# A minibinder against the aromatic face of ARL2

A tryptophan flanked by two tyrosines marked the site on ADP-ribosylation factor-like protein 2 (ARL2), a small GTPase. Beside this helical aromatic cluster lay a largely hydrophobic patch of β-sheet and the protein's N-terminal helix.

Target sequence: MGLLGMLRKLKLKEKEMRILFLGLDNAGKSSVIKAFLGESIDELSPTLGFEIRTIETQGYRINCWDVGGQTTIRAYWRNYFETTDGIVWVVDSTDRNRIPDCKKELDSVLQQERLAGASLLIFANKQDINGAMKPEEIAQLLDLNAINKRHWSIQKCSAKSREGIENGFNWIIEDIGSRLFTHP

Starting binder, 90 residues: SFDYREMARRAKRAAETDPSKAEAFLRELIRELDNFEPEGGDVEREIRNFEELREDIEEIVENMPLSPKLRDLFIVVAFLAQLLIYVLSQ

The two are predicted to dock like this:
Amino acid sequence: MGLLGMLRKLKLKEKEMRILFLGLDNAGKSSVIKAFLGESIDELSPTLGFEIRTIETQGYRINCWDVGGQTTIRAYWRNYFETTDGIVWVVDSTDRNRIPDCKKELDSVLQQERLAGASLLIFANKQDINGAMKPEEIAQLLDLNAINKRHWSIQKCSAKSREGIENGFNWIIEDIGSRLFTHP
Amino acid sequence: SFDYREMARRAKRAAETDPSKAEAFLRELIRELDNFEPEGGDVEREIRNFEELREDIEEIVENMPLSPKLRDLFIVVAFLAQLLIYVLSQ
């Protein structure tokens, strides 16, 4: 069975959403997760830059995978993302110089067959800082309007003030839920 | 059964003087974690074993000068241990 097989079985057993958190180093990925959970930014930080958290909200079990920013090790994570329902990509809105790197890494992730159809939320983080790029500018620079094989949204936010965090999570949870668990 | 922590200790001992051997130990450890099969016995002991493995790796990464490749492989081991803890705890 192996680890991947155990992960597949767990997913089938529960009404679970698996959400992968990505972004370049220092984009505020962990802070966004902590803000959503209602935790202080001074609480335990992962020593090795990854964390797996489970949250129950809105009648779902949300399994959040914060997998760190090291691009060289993402190939090792790839097989374990097979059942991912959503991607949250955190962007540092103040870091114009790294937008090309962000686009390169985002494009690489979106091309992964194992992530096909996963909902995509972009957090335009650090909007509390003067001079931050507006969400519309980030969407243009990342070419988000060319995305046509998955649902996506961009949400301005600040992990520091918590502005926009709940709105973003509500969107991706509702999008995943409507796609997988409800309907005609 | 496979001794995950002993393999990590072997990789640690080799890391400075024989990086190729350390890499081989880490890749074998990764394969064994990826192919883990529950023995059907003491699940809590298995969870504790992986918790201790993760702690061993954290200490290694924090306290040793490692090449980027070896550091990444140690981090992969810790990540797989954490996934096993998660799955076994359900």
């Amino acid at each position: 069975m192996g680890l991947l097989g155990m992960l597949r079985k767990l997913k089938l057993k529960e009404k679970e959403m698996r959400i992968l958190f990505l972004g370049l180093d220092n984009a505020g990925k962990s802070s966004v997760i902590k803000a959503f959970l209602g935790e202080s930014i001074d609480e335990l930080s992962p020593t090795l830059g990854f964390e797996i958290r489970t949250i129950e909200t809105q009648g779902y079990r949300i399994n959040c995978w914060d997998v760190g920013g090291q691009t060289t090790i993402r190939a090792y994570w790839r097989n374990y993302f097979e059942t991912t329902d959503g991607i949250v990509w955190v962007v540092d809105s103040t870091d114009r110089n790294r937008i090309p790197d962000c686009k390169k890494e985002l494009d690489s992730v979106l091309q992964q067959e194992r992530l096909a159809g996963a909902s995509l939320l972009i957090f335009a983080n650090k909007q509390d800082i003067n001079g931050a790029m507006k969400p519309e500018e980030i969407a243009q620079l990342l070419d988000l309007n060319a995305i046509n094989k998955r649902h996506w949204s961009i949400q301005k936010c600040s992990a520091k003030s918590r502005e926009g965090i709940e709105n973003g999570f509500n969107w991706i949870i509702e999008d995943i839920g409507s796609r997988l668990f409800t309907h005609p | 059964s496979f001794d995950y922590r002993e393999m990590a200790r072997r990789a640690k001992r080799a890391a400075e003087t024989d990086p190729s051997k350390a890499e081989a130990f880490l890749r074998e450890l990764i394969r064994e974690l990826d192919n883990f099969e529950p023995e059907g016995g003491d699940v809590e002991r298995e969870i504790r074993n992986f918790e201790e493995l993760r702690e061993d790796i954290e200490e290694i990464v924090e306290n040793m000068p490692l090449s980027p490749k070896l550091r990444d492989l140690f981090i992969v081991v810790a990540f797989l241990a954490q996934l096993l803890i998660y799955v076994l705890s359900q």

All structures and binding effects described here came from computation rather than experiment.

The binder's fourth helix supplied most of the starting interface. Its L73, V76 and L80 faced the target's tyrosines, F79 and L83 lay over the sheet, and Y86 hydrogen-bonded to target E16 and N63. Helix 2 met the target's N-terminus, and helix 3 met the loop bearing target L48. Each candidate was made from the incumbent, the best design up to that point.

## The aromatic cluster and helix 4

V76F was predicted to bind better and became the incumbent. In the middle of helix 4, valine had touched target I73 and Y76. Phenylalanine gave up I73 but spanned target Y76, W77 and Y80, suggesting that its ring filled space that valine could not reach. Binder E37 lost some contact with the target's N-terminus along the way.

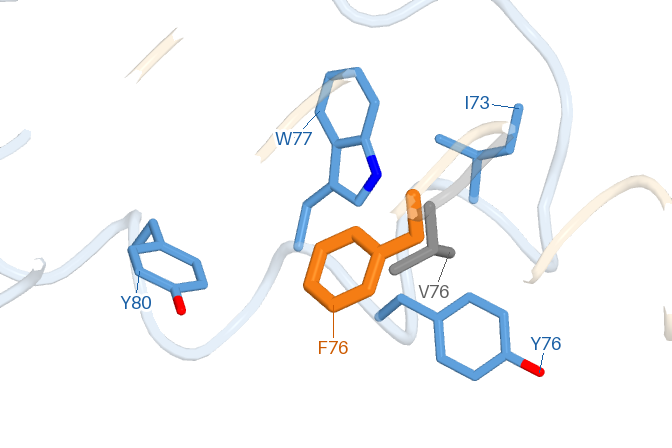
V76F with target I73, Y76, W77 and Y80, the old side chain in gray, the new in orange and the target's residues in blue. Here and below, any dashes link polar atoms that lie close in one sampled model; the discussion ignores those that don't recur across predictions.

P68E left computed binding about the same and was not kept. Neither proline nor glutamate, early in helix 4, made lasting contact with the target.

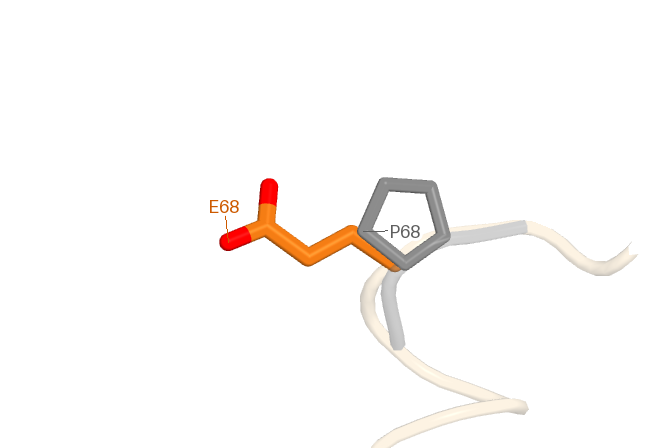
P68E, with no target residue near enough to be drawn.

K69R/F76W/Y86L was expected to reduce affinity. Binder L86 touched target L10 and W65 but could not make tyrosine's hydrogen bonds to E16 and N63. Binder W76, despite its size, no longer met target Y80, while binder R69 and L73 were out of touch with target Y76. The polar or the aromatic losses could have been responsible, and the incumbent stood.

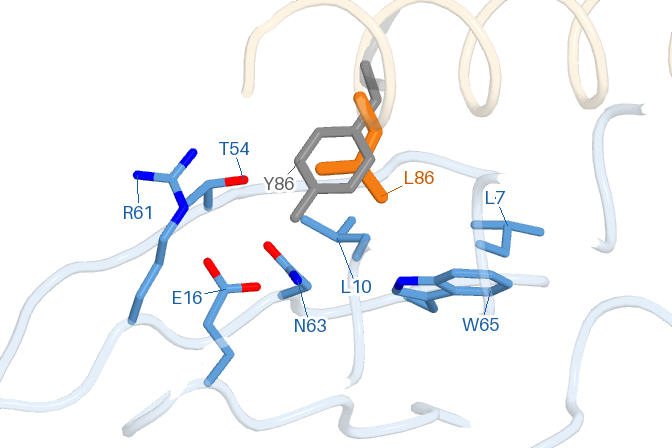
Y86L among target L7, L10, E16, T54, R61, N63 and W65.

L84A made no appreciable difference to predicted binding and was set aside. Leucine had rested against target L3, which alanine only grazed, so this contact appeared dispensable.

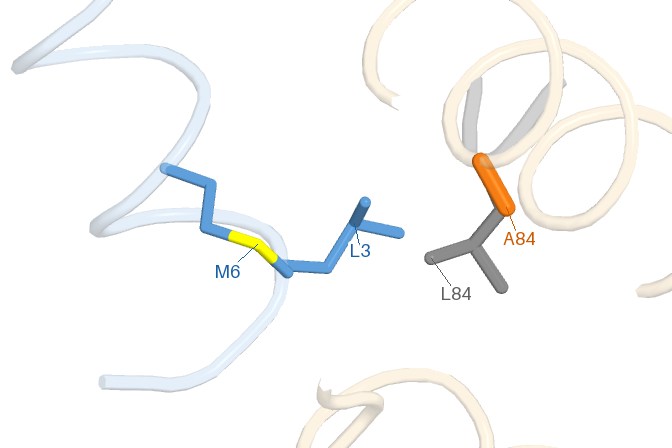
L84A beside target L3 and M6.

With E58Y/D72N/Y86A, computed binding went down sharply. Binder Y58 still lay against target L48, and binder N72 touched target T72 without aspartate's hydrogen bond. Alanine at 86 lost the tyrosine's hold on target L10, E16 and N63 altogether. That was a plausible source of the decline, although the combined mutations prevented a firm assignment.

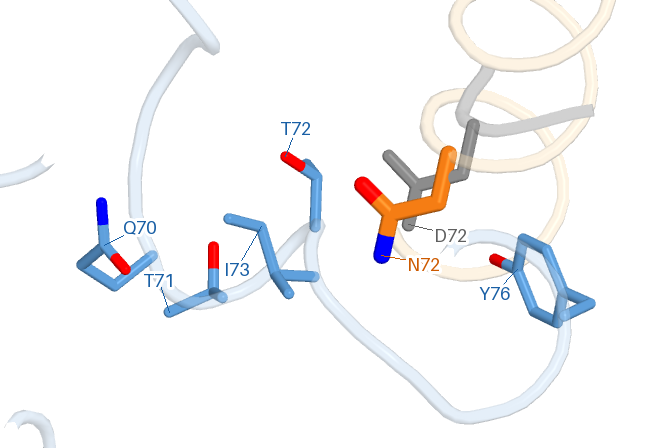
D72N with target Q70, T71, T72, I73 and Y76.

## The hydrophobic core and its margins

R71W/L80I/L83M was expected to be a weaker binder. The new tryptophan only brushed target L48, Q70 and I73. Binder I80 kept little of leucine's contact with target L3 and Y80, binder M83 lost target I52, and binder V61 parted from target L48. The core stayed hydrophobic, so a poorer match of shapes was a reasonable explanation.

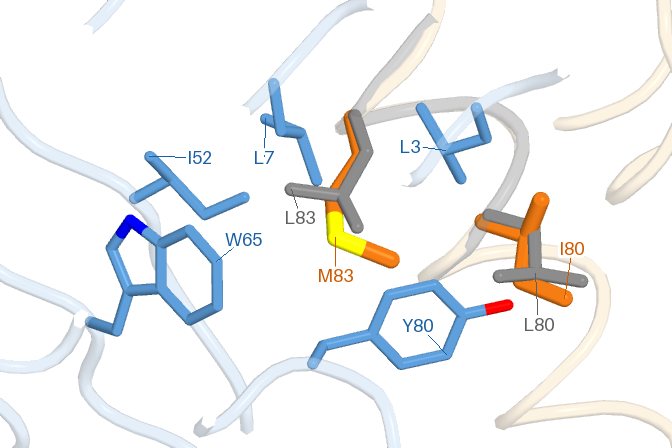
L83M and L80I with target L3, L7, I52, W65 and Y80.

K69R on its own was predicted to bind about as well as the incumbent, which remained in place. Only a glancing contact with target Y76 disappeared. The earlier decline with K69R/F76W/Y86L therefore probably arose at position 76, position 86 or both.

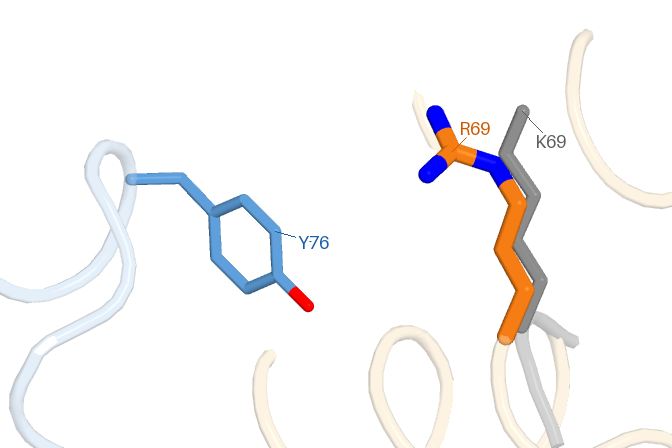
K69R near target Y76.

L83Y was expected to reduce affinity greatly. Leucine had nestled among target L3, I52, W65 and Y80, where the N-terminal helix, sheet and aromatic cluster converged. Tyrosine kept I52, reached L7 and hydrogen-bonded to N63, but lost the rest. Its longer, polar-tipped side chain apparently did not fit this hollow, and the new hydrogen bond seemed poor compensation.

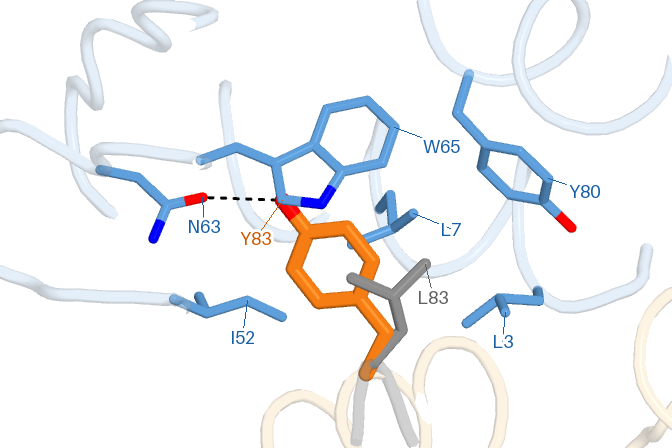
L83Y among target L3, L7, I52, N63, W65 and Y80.

Computed binding held roughly level with F79M, which was not adopted. Methionine retained target F50 and W77 while exchanging I52 and W65 for I73. On the binder, L83 and Y86 gained contacts as I75, A78 and L80 lost some. A flexible hydrophobic chain seemed able to stand in for the ring here, with the packing redistributed around it.

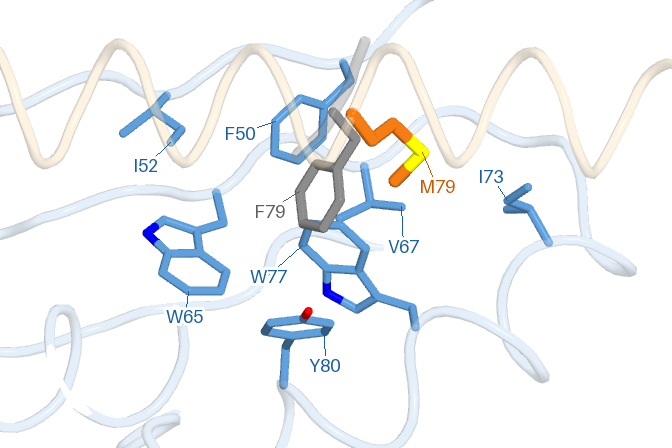
F79M with target F50, I52, W65, V67, I73, W77 and Y80.

## The flanking helices and the central face

D34V/P38Y/L73M was predicted to bind worse. In helix 2, valine preserved the main-chain hydrogen bond to target L3 but had no carboxylate to accept one from target Y80. In the following loop, tyrosine lost proline's contact with target M6, whereas binder M73 still met target Y76. Either loss may have mattered.

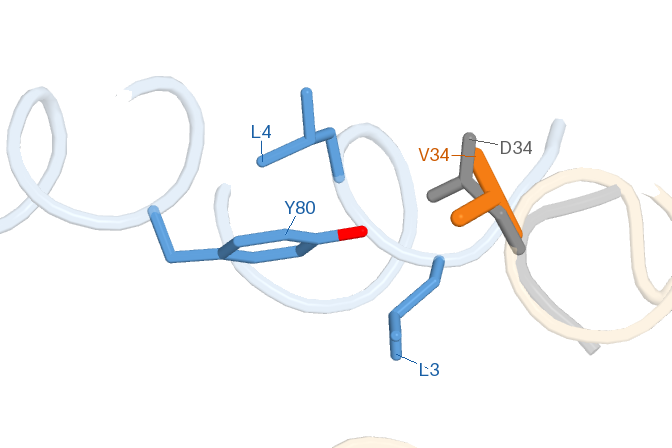
D34V beside target L3, L4 and Y80.

For L73I/I75M/L80F, computed binding fell steeply. Binder positions 73 and 80 kept their partners, while position 75 shifted from target F50 to L48. Elsewhere, binder F76 lost target Y80 and binder E62 lost its hydrogen bond and packing with target T47. The added ring at 80 may have crowded F76, a helical turn away, but no candidate tested it alone.

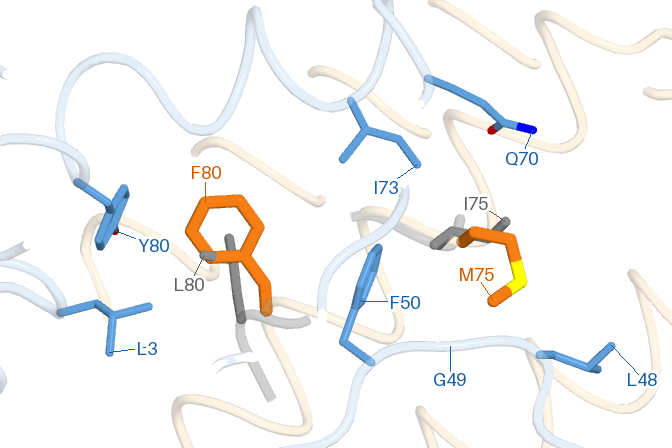
L80F and I75M with target L3, L48, G49, F50, Q70, I73 and Y80.

D34E/E58K/E59R was expected to enhance affinity, and all three mutations joined V76F in the new incumbent. Glutamate at 34 kept the hydrogen bonds to target L3 and Y80 and, being one methylene longer, also leaned against Y80. On helix 3, K58 still touched target L48, and position 59 remained without a steady partner. Binder V87 gained target L3. Closer packing or the more positive charge of helix 3 might have helped, but their shares could not be separated.

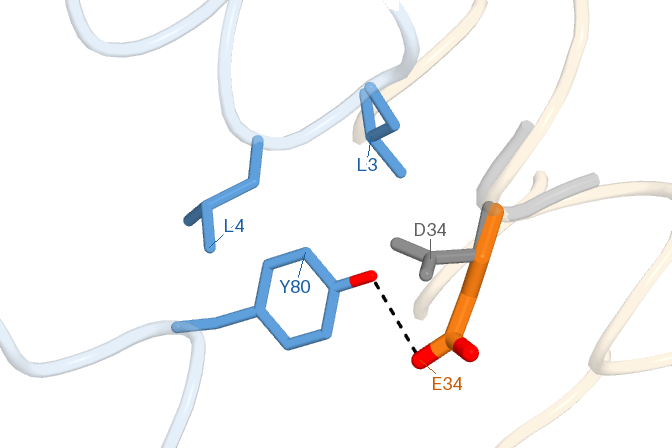
D34E beside target L3, L4 and Y80.

D72E/I75T/Y86E gave a candidate predicted to bind worse than this new incumbent. Binder E72 preserved the salt bridge that D72 had by then formed with target R74. Binder T75 kept target F50 and W77 but lost L48. Glutamate at 86 abandoned target L10, E16 and N63 and merely skimmed I52 and T54, possibly repelled by the like charge of E16.

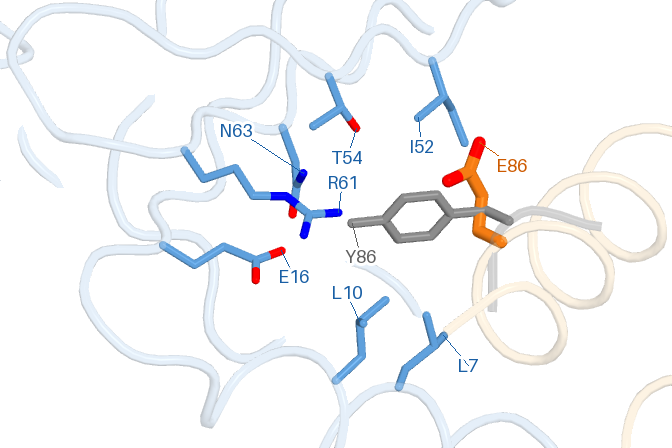
Y86E among target L7, L10, E16, I52, T54, R61 and N63.

Computed binding went down with K58I. Both side chains lay against target L48, so the local contacts did not explain the result. Farther away, binder E37 lost its hydrogen bond to the backbone of target M1, and binder V87 lost target L3. The comparison favored lysine over isoleucine without showing whether lysine had improved on the original glutamate.

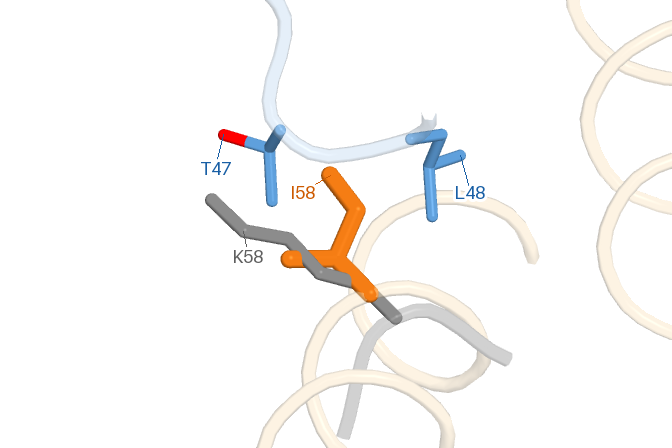
K58I next to target T47 and L48.

F76I was expected to be a much weaker binder. Isoleucine retained target Y76 but lost W77 and Y80. Binder E34 also left target Y80 and hydrogen-bonded to Y76 instead, and binder I75 lost target F50. Like the original valine, this β-branched side chain seemed too short to span the aromatic cluster.

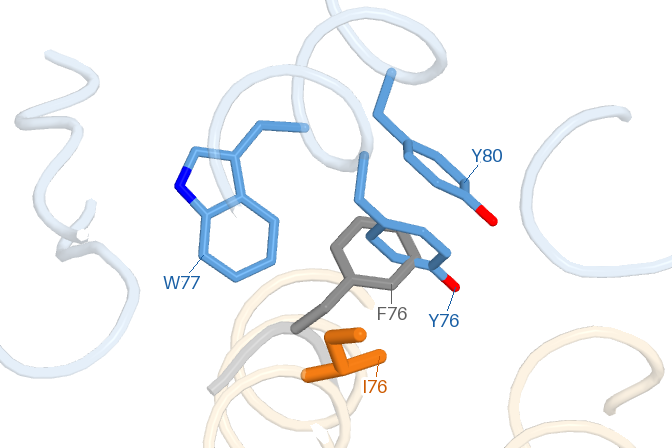
F76I facing target Y76, W77 and Y80.

## The interface as a whole

The best design carried D34E/E58K/E59R/V76F. It was predicted to bind far better than the starting binder, and its interface was modelled with confidence.

Final sequence: SFDYREMARRAKRAAETDPSKAEAFLRELIRELENFEPEGGDVEREIRNFEELREDIKRIVENMPLSPKLRDLFIFVAFLAQLLIYVLSQ

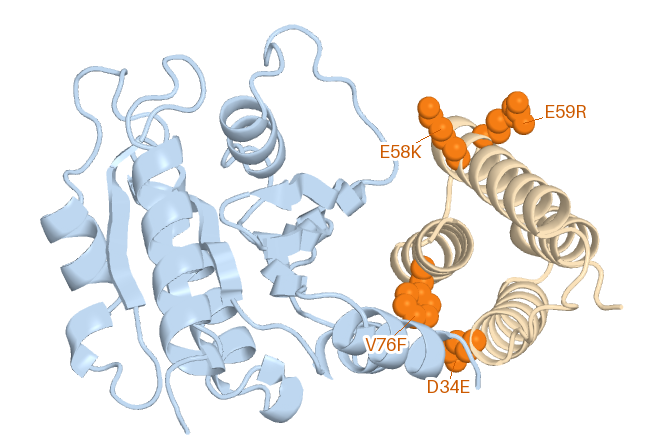
The final complex, with the target in pale blue, the binder in pale orange and the side chains of D34E/E58K/E59R/V76F as orange spheres.

The predictions favored a hydrophobic helix closely matched to the target's shape, with the clearest evidence at binder positions 76 and 83. At 76, phenylalanine spanned target Y76, W77 and Y80, as valine, isoleucine and tryptophan did not. At 83, leucine suited the hollow beside target W65 far better than tyrosine. Position 79 accepted phenylalanine or methionine, and positions 68, 69 and 84 tolerated the mutations tried.

Around that core, the favored binder had a tyrosine at 86 to hydrogen-bond with target E16, a glutamate at 34 to reach target Y80, and aliphatic side chains, isoleucine at 75 and leucine at 80. These preferences were less certain because they rested on combined mutations. At 58, lysine was preferred to isoleucine.

The predictions argued against β-branched residues at 76, a bulky polar ring at 83 and, more tentatively, removing the hydrogen-bonding groups at 34 and 86. Extra size or hydrophobicity was no reliable route to better computed binding, which appeared to depend on a side chain reaching its partners without displacing its neighbors from theirs.